Engineer: The target is a plant SKP1-like protein: MAEQRVKLRSSDDEMFEVDEAVAFESQAVKNMIEDTGKDAVIPLPNVSSKILAKVIEYCKYHVDNQKQGEDKPPASEDEIKAWDADFVKVDQATLFDLILFNIKNDFTPEEEEEVRRENQWAFE

The starting nanobody, numbered sequentially along its chain, is: EVQLVESGGGQVETGGSLRLSCQASGSLDDFDVIAWFRQRPGKEREFVATIIIGDGTPTYGSSVKGRFTISRDNAKSTVYLQMNSLKPEDTAVYYCYAFKFYGNSWGQGTQVTVSS

This is the structural model for those sequences.
Amino acid sequence: MAEQRVKLRSSDDEMFEVDEAVAFESQAVKNMIEDTGKDAVIPLPNVSSKILAKVIEYCKYHVDNQKQGEDKPPASEDEIKAWDADFVKVDQATLFDLILFNIKNDFTPEEEEEVRRENQWAFE
Amino acid sequence: EVQLVESGGGQVETGGSLRLSCQASGSLDDFDVIAWFRQRPGKEREFVATIIIGDGTPTYGSSVKGRFTISRDNAKSTVYLQMNSLKPEDTAVYYCYAFKFYGNSWGQGTQVTVSS
């Protein structure tokens, strides 16, 4: 089965190529693709490659482990919950960046920059 | 969609305490993290505290660390923010936020006013 691929560029110019289904698992990434067009490189100017890698890790896990009839059985609800709980066990700055990335639809670009600036203490 | 209802806000004197509650319409186990944000007058929303639902691990913003405590009661589907040693700069609308990586839910906010 052929799958559409999307190209993402982090704020530090790292390139990521992922399946469209994986990218669409993140609403924030989906919104950026819809604004830019999926045939272009989608810039994510407020997301470092470190954060984007974690975003992709999360999205891949859920796409791969929610599919049935592939090369392996789908993960149980308890396995997914345990994985999710472990995924967010990161330092405070990383967690804040993940949350901010996910809620981007609730802020304008200006508001997002100000929220990040106002919360610089989270990165110390 | 999950509804979040904050309560417990009000007016309190400097040095006082308040306890905020955030009740979810469903199980807390449906979320990865519950967080408190606040919006001070003339400012954007800022991060206050989180609790990882899977194991109860909290984190705190530096301006509230040592004064605020986040906790949960899964049976009541409620997350609490105990605010002690309140200062005028803690005056804000406090919002509960439920994080599931591919979704989000905000409460409508509860006002906290700390008088001098």
């Amino acid at each position: 089965m052929a799958e559409q691929r999307v190209k993402l560029r982090s704020s530090d110019d790292e390139m990521f190529e992922v399946d469209e289904a994986v990218a669409f698992e993140s609403q924030a990434v989906k919104n950026m693709i819809e604004d830019t067009g999926k045939d272009a490189v989608i810039p994510l100017p407020n997301v470092s490659s470190k954060i984007l890698a974690k975003v992709i890790e999360y999205c891949k896990y859920h796409v791969d482990n929610q599919k049935q009839g592939e090369d392996k059985p789908p993960a149980s609800e308890d396995e997914i919950k345990a994985w999710d709980a472990d995924f967010v066990k990161v330092d405070q700055a990383t967690l804040f960046d993940l949350i901010l990335f996910n809620i981007k639809n609730d802020f304008t670009p200006e508001e997002e920059e100000e929220v990040r600036r106002e919360n610089q203490w989270a990165f110390e | 969609e999950v509804q979040l209802v904050e309560s417990g806000g009000g007016q309190v004197e400097t040095g006082g305490s308040l306890r905020l509650s955030c009740q979810a319409s469903g199980s807390l186990d449906d979320f990865d993290v519950i967080a408190w944000f606040r919006q001070r007058p003339g400012k954007e929303r800022e991060f206050v505290a989180t609790i990882i639902i899977g194991d109860g691990t909290p984190t705190y913003g530096s301006s509230v660390k040592g004064r605020f405590t986040i906790s949960r009661d899964n049976a009541k589907s409620t997350v609490y923010l105990q605010m002690n040693s309140l200062k005028p700069e803690d005056t804000a609308v406090y919002y509960c936020y439920a994080f599931k990586f591919y979704g989000n839910s905000w409460g409508q906010g509860t006002q906290v006013t700390v008088s001098s």

Analyst: All structures and binding outcomes here are computed, and none is measured.

Engineer: What does Y97F in the binder's CDR3 do?

Analyst: It is predicted to be harmless but no help, so the parent sequence stays. Y97 packs against target I99 and I103, while phenylalanine keeps only I99. Changes elsewhere go both ways: binder D30 gains a salt bridge to target K81, and binder W106 loses target I103.

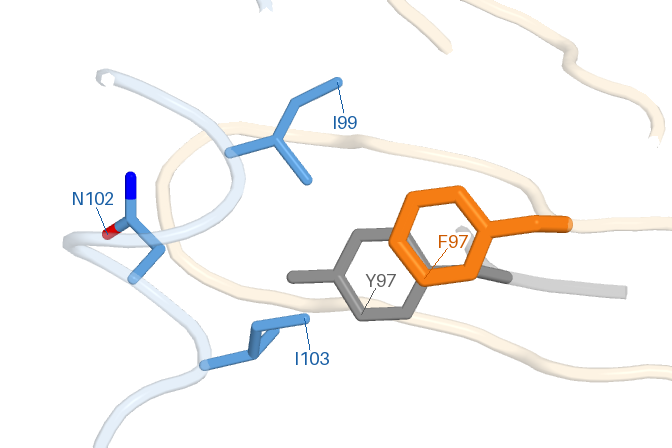
Y97F beside target I99, N102 and I103, with the old side chain gray, the new one orange and target residues blue. The close-ups each come from a single predicted structure, whose polar contacts are dashed; the text goes by what most predictions agree on, which may be fewer bonds.

Engineer: What about D29T in CDR1 with Y97R and N104Y in CDR3?

Analyst: This design is predicted to bind worse and is dropped. It has no reliable pose, so its contacts are unknown. Binder Y97 and N104 both lie against target I103 in the parent sequence. A charged arginine may suit that hydrophobic patch poorly, but no replacement is isolated.

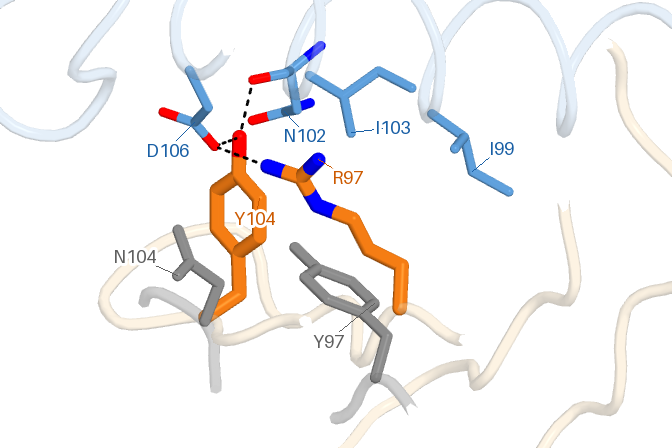
N104Y and Y97R with target I99, N102, I103 and D106.

Engineer: And I52V in CDR2 with F99Y and F101H in CDR3?

Analyst: Predicted affinity is about the same, and the parent sequence stands. Valine keeps target V88 and trades K89 for A85. Tyrosine adds target V88 and L98 to the I99 and N102 contacts, while histidine keeps target Y58 but loses V55. The gains and losses may cancel.

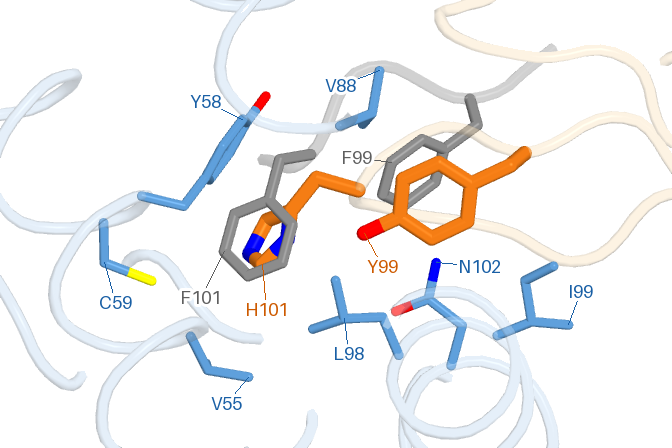
F101H and F99Y among target V55, Y58, V88, L98, I99 and N102.

Engineer: How do I52F, F99W and Y102K fare together?

Analyst: The predicted effect is neutral, so none is kept. Position 52 shifts from target V88 and K89 to L95. Tryptophan covers target V88, L95, L98 and I99, and lysine adds a salt bridge to target E25 while staying against Y58. Binder V33 loses target V88, which may offset these additions.

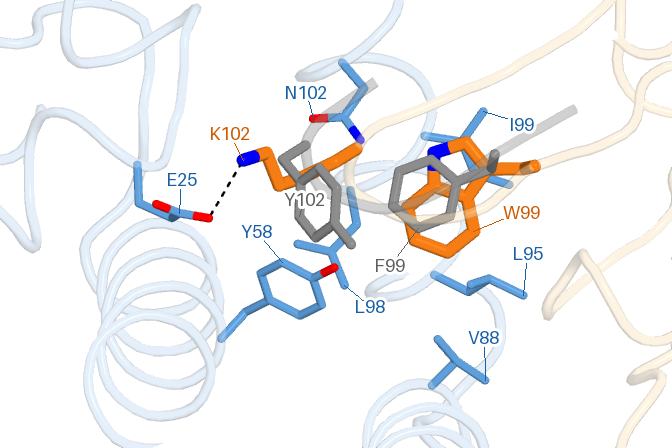
F99W and Y102K with target E25, Y58, V88, L95, L98 and I99.

Engineer: What happens with D32Q in CDR1?

Analyst: It is predicted to bind more tightly and becomes the parent sequence. The aspartate sits close to target D84, placing two negative charges together. Neutral glutamine hydrogen-bonds to that residue's backbone and packs against it and target V88. Relieving the repulsion while adding contact probably outweighs the lost salt bridge between binder K100 and target D84.

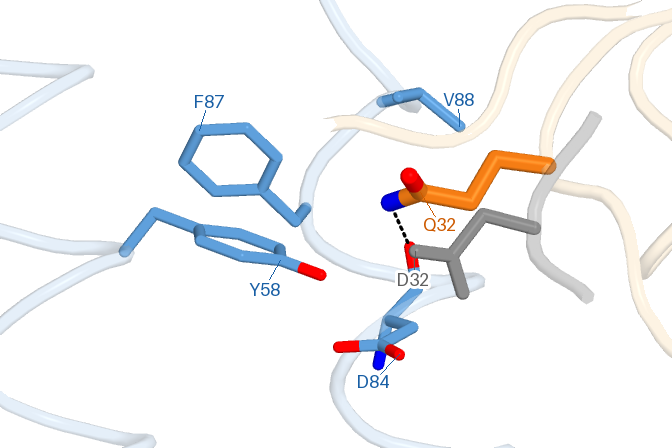
D32Q beside target Y58, D84, F87 and V88.

Engineer: What does F101I do on that background?

Analyst: It is expected to reduce affinity and is not kept. The binder's phenylalanine touches target V55, Y58, F87 and the target's own F101. Isoleucine retains Y58 and F87, with a backbone hydrogen bond to target N102. The lost packing may matter, although the histidine design loses V55 without a net cost, so the contacts don't settle it.

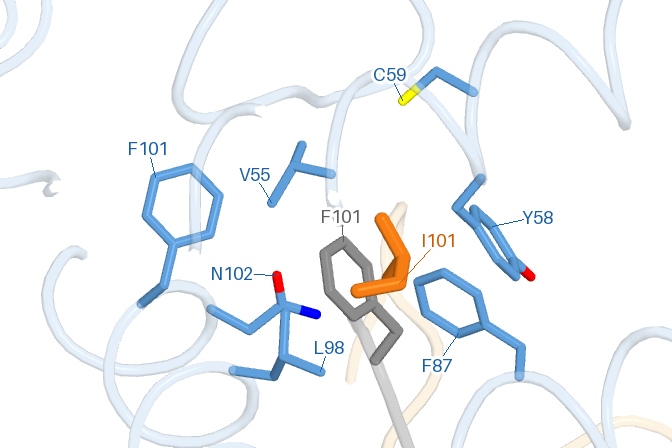
F101I among target V55, Y58, F87, F101 and N102.

Engineer: Suppose K100S, F101V and Y102R are made together in CDR3.

Analyst: The design is predicted to bind better, and all three enter the parent sequence. Serine keeps the backbone hydrogen bond to target N102 and adds a hydrogen bond to target Y58. Valine holds target V55, Y58 and F87 but loses target F101.

Where tyrosine rests against target E25 and Y58, arginine forms a salt bridge with E25, a hydrogen bond to target H62 and a backbone-to-backbone bond with target Q27. This polar network plausibly outweighs the bonds that binder G103 and N104 lose to target N102, but the credit belongs to the set.

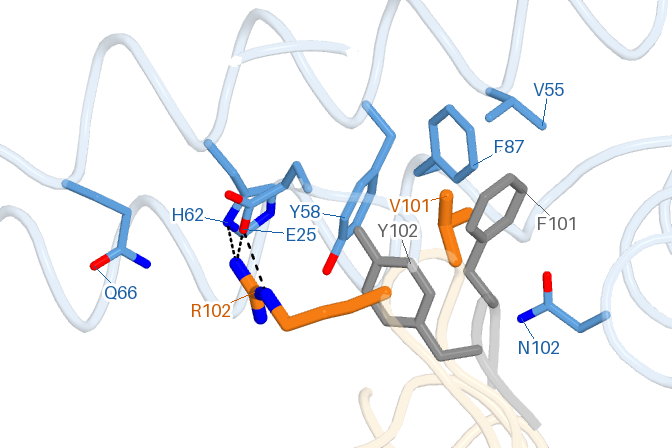
F101V and Y102R with target E25, V55, Y58, H62 and F87.

Engineer: And I52L alone?

Analyst: This replacement is predicted to be helpful and is carried forward. Both isomers pack against target V88, and binder D55 loses its packing with target K89. The contacts don't explain the gain.

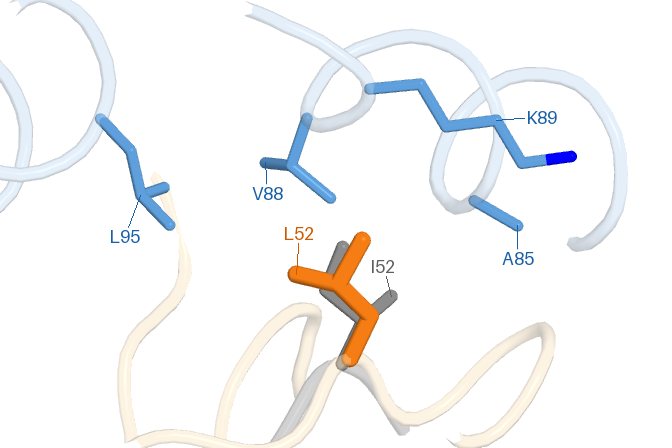
I52L near target A85, V88, K89 and L95.

Engineer: What comes of F99I?

Analyst: Binding is predicted to be far weaker, so the phenylalanine stays. Its ring lies against target L98, I99 and N102, whereas the isoleucine design cannot be placed with confidence. Since tyrosine and tryptophan are tolerated in combinations, this site seems to need a broad aromatic surface, and hydrophobicity alone may not be enough.

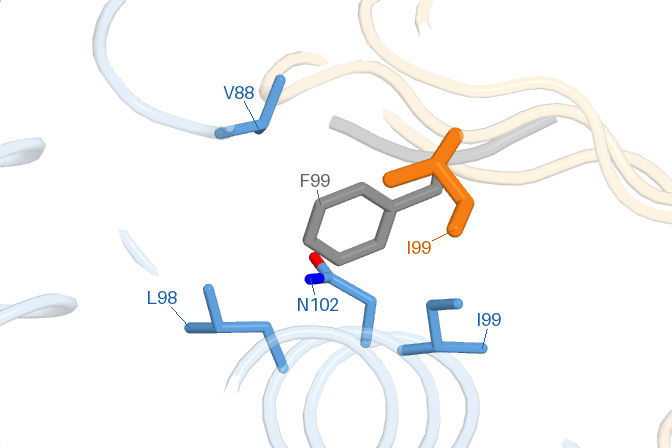
F99I beside target V88, L98, I99 and N102.

Engineer: How about G54A in CDR2 with V101L and G103P in CDR3?

Analyst: The predicted effect is negative, and the design is set aside. Position 54 only grazes target A85 either way. Leucine adds target F101 to valine's contacts, and proline loses glycine's faint contact with target N102. Hydrogen bonds from binder Q32 to target D84 and binder R102 to target Q27 disappear. A stiffer or bulkier loop may sit differently, though no single cause is isolated.

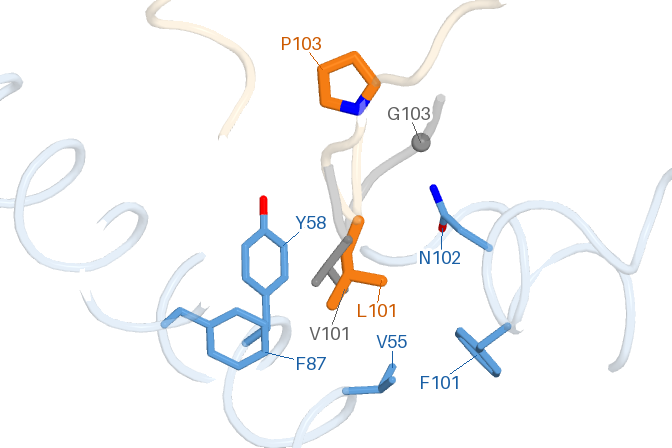
V101L and G103P with target V55, Y58, F87, F101 and N102.

Engineer: What does G103R do by itself?

Analyst: It is expected to enhance affinity and joins the parent sequence. Glycine just brushes target N102, and arginine makes only light contact with that residue and target Q27. Binder R102 gains packing against target Y58, while binder S100 loses its bond to Y58 and binder L52 loses target V88. These mixed changes offer no clear explanation.

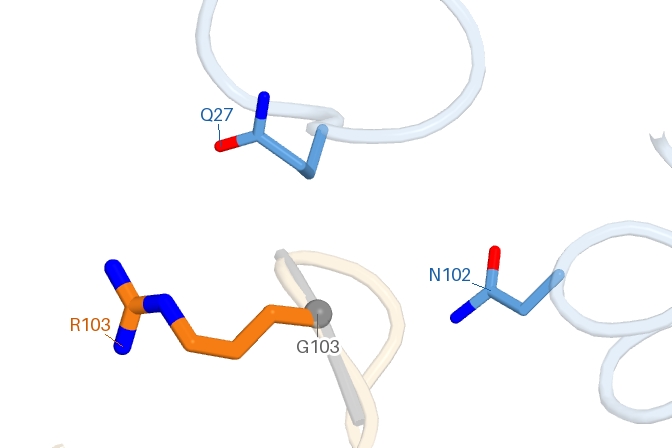
G103R near target Q27 and N102.

Engineer: What if D29S, G54A and Y97F are combined?

Analyst: Predicted binding is essentially unchanged, so the parent sequence remains. Serine turns a marginal contact with target K81 into packing and a hydrogen bond, and alanine settles against target A85. Phenylalanine keeps target I99 and I103, again suggesting that the hydroxyl at 97 is dispensable. Losing the salt bridge from binder D55 to target K89 may balance the gains.

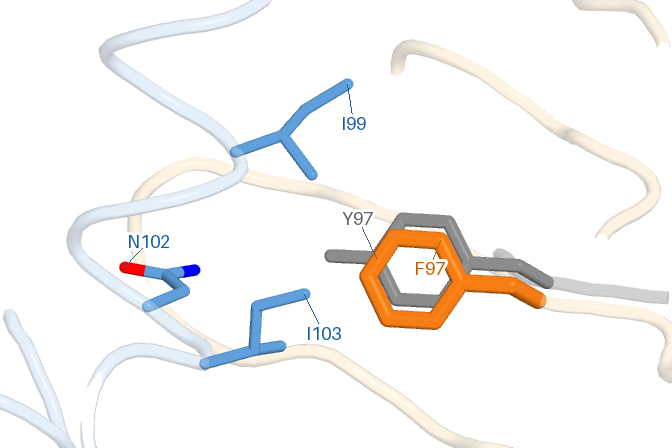
Y97F with target I99, N102 and I103.

Engineer: And R102V?

Analyst: It is predicted to bind more weakly, so arginine is retained. Valine packs against target E25, S26 and Y58 and keeps the backbone bond to target Q27. It cannot make arginine's salt bridge to E25 or its hydrogen bonds to target Y58 and H62, which suggests those polar contacts matter. Binder Q32 also loses its bond to target D84.

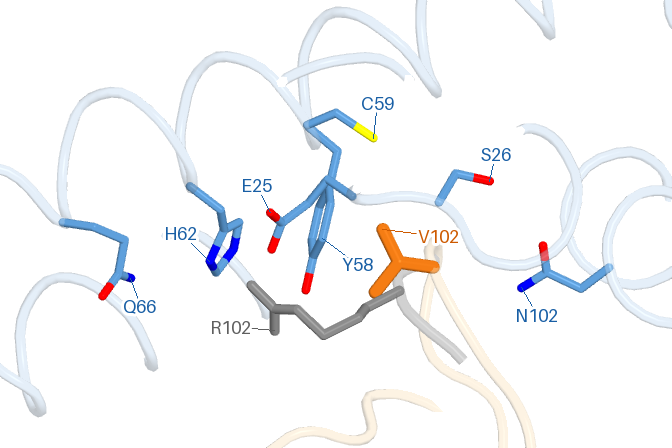
R102V among target E25, S26, Y58 and H62.

Engineer: What is the effect of V33H in CDR1?

Analyst: It is predicted to be very harmful and is discarded. Valine sits against target V88, and histidine reaches both V88 and target L95. A larger, polar ring probably fits this hydrophobic surface badly despite the extra contact. The binder's framework also loses packing, E44 with target V115 and F47 with target I99.

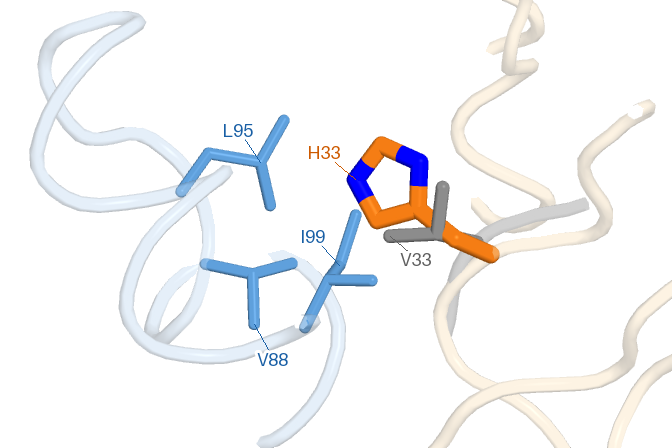
V33H beside target V88, L95 and I99.

Engineer: How does Y97L compare?

Analyst: Affinity is expected to stay about level, and tyrosine remains. Leucine only skims target I99 and I103, where the ring packs against both. New hydrogen bonds from binder N104 to target N102 and binder W106 to target D106 may compensate.

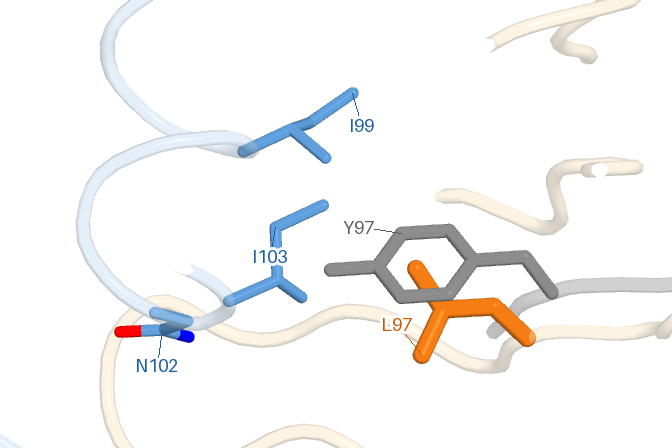
Y97L near target I99, N102 and I103.

Engineer: What about T50V in CDR2 with V101K and N104R?

Analyst: This design is predicted to bind far worse, has no dependable pose and is not kept. In the parent sequence, T50 contacts target F96, V101 sits against target V55, Y58 and F87, and N104 lightly touches target N102 and I103. Putting lysine's charge into valine's hydrophobic site is a plausible cause, but the other replacements may contribute.

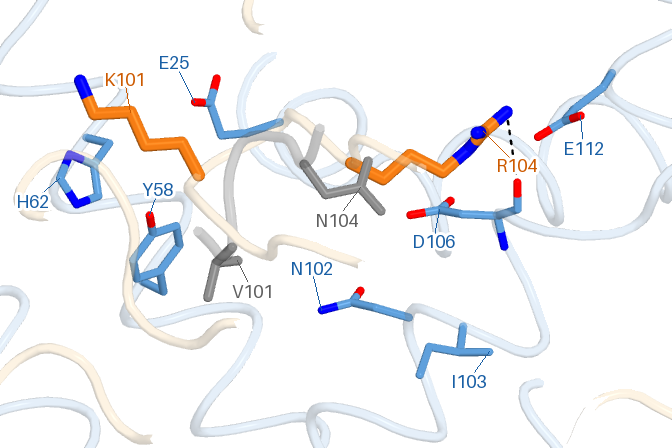
V101K and N104R with target E25, Y58, H62, N102, I103 and D106.

Engineer: And T59S in CDR2?

Analyst: It is predicted to make little difference, so the parent sequence holds. Threonine has only glancing contact with target Q92, F96 and W121, and serine with Q92 alone. The methyl group seems to contribute little, even though binder F47 loses packing against target I99 and N119.

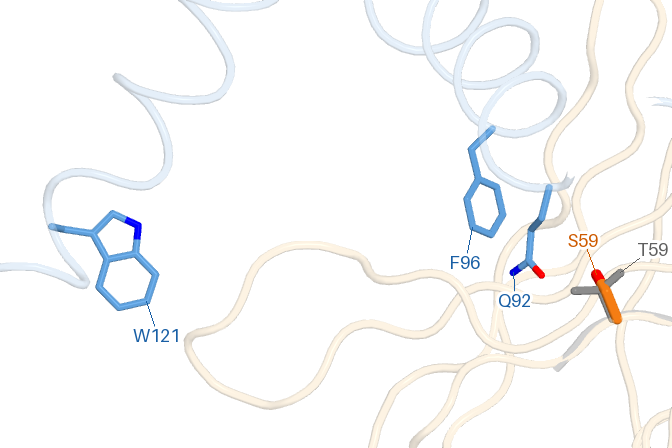
T59S near target Q92, F96 and W121.

Engineer: What does F99K do?

Analyst: It is expected to reduce affinity sharply and is rejected. No trustworthy pose emerges once the ring against target L98, I99 and N102 is gone. A flexible, charged chain is probably a poor substitute on this largely hydrophobic surface, consistent with the aromatic preference suggested by F99I.

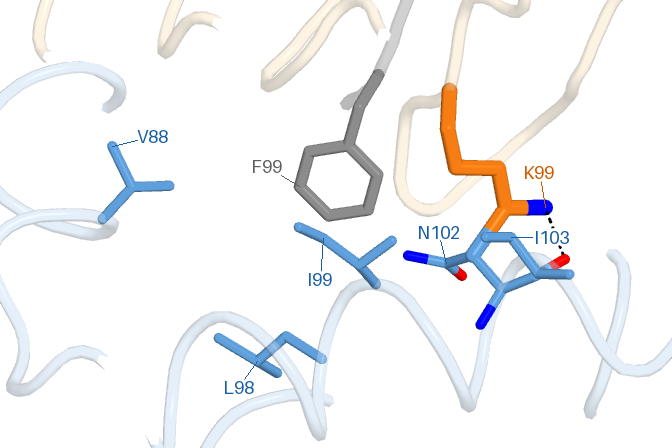
F99K beside target V88, L98, I99, N102 and I103.

Engineer: Which design is best overall?

Analyst: The one carrying D32Q, I52L, K100S, F101V, Y102R and G103R. It is predicted to bind far better than the start, with a confidently modelled interface: EVQLVESGGGQVETGGSLRLSCQASGSLDDFQVIAWFRQRPGKEREFVATILIGDGTPTYGSSVKGRFTISRDNAKSTVYLQMNSLKPEDTAVYYCYAFSVRRNSWGQGTQVTVSS

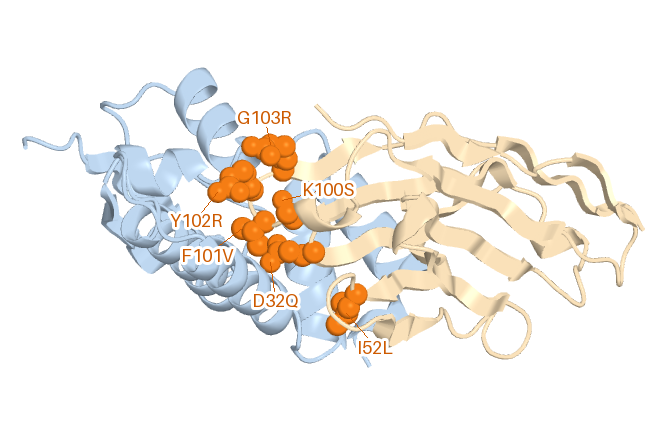
The whole final complex, with the target pale blue, the binder pale orange and side chains that differ from the start as orange spheres.

Engineer: So what does this target want from a binder?

Analyst: The predictions favor a hydrophobic center with well-matched polar contacts around it. At the center, they favor an aromatic ring at binder 99 against target L98, I99 and N102, and a small nonpolar residue at 33 against target V88. Position 101 suits a hydrophobic side chain against target V55, Y58 and F87, with valine working alongside binder S100 and R102. Framework F47 covers target F96, I99, L100, N119 and W121, while binder F37, Y97 and W106 meet target I103.

Around that center, they favor neutral glutamine at 32 beside target D84, and arginine at 102 to engage target E25, Y58 and H62. Leucine at 52 and arginine at 103 are also preferred, for reasons the contacts leave open. Position 97 tolerates phenylalanine or leucine, and 59 tolerates serine.

The predictions argue against a negative charge at 32, histidine at 33, losing the ring at 99, isoleucine in place of phenylalanine at 101, and valine at 102. Positive charges at 97 or 101 and proline at 103 also look risky, though that evidence comes only from combined replacements.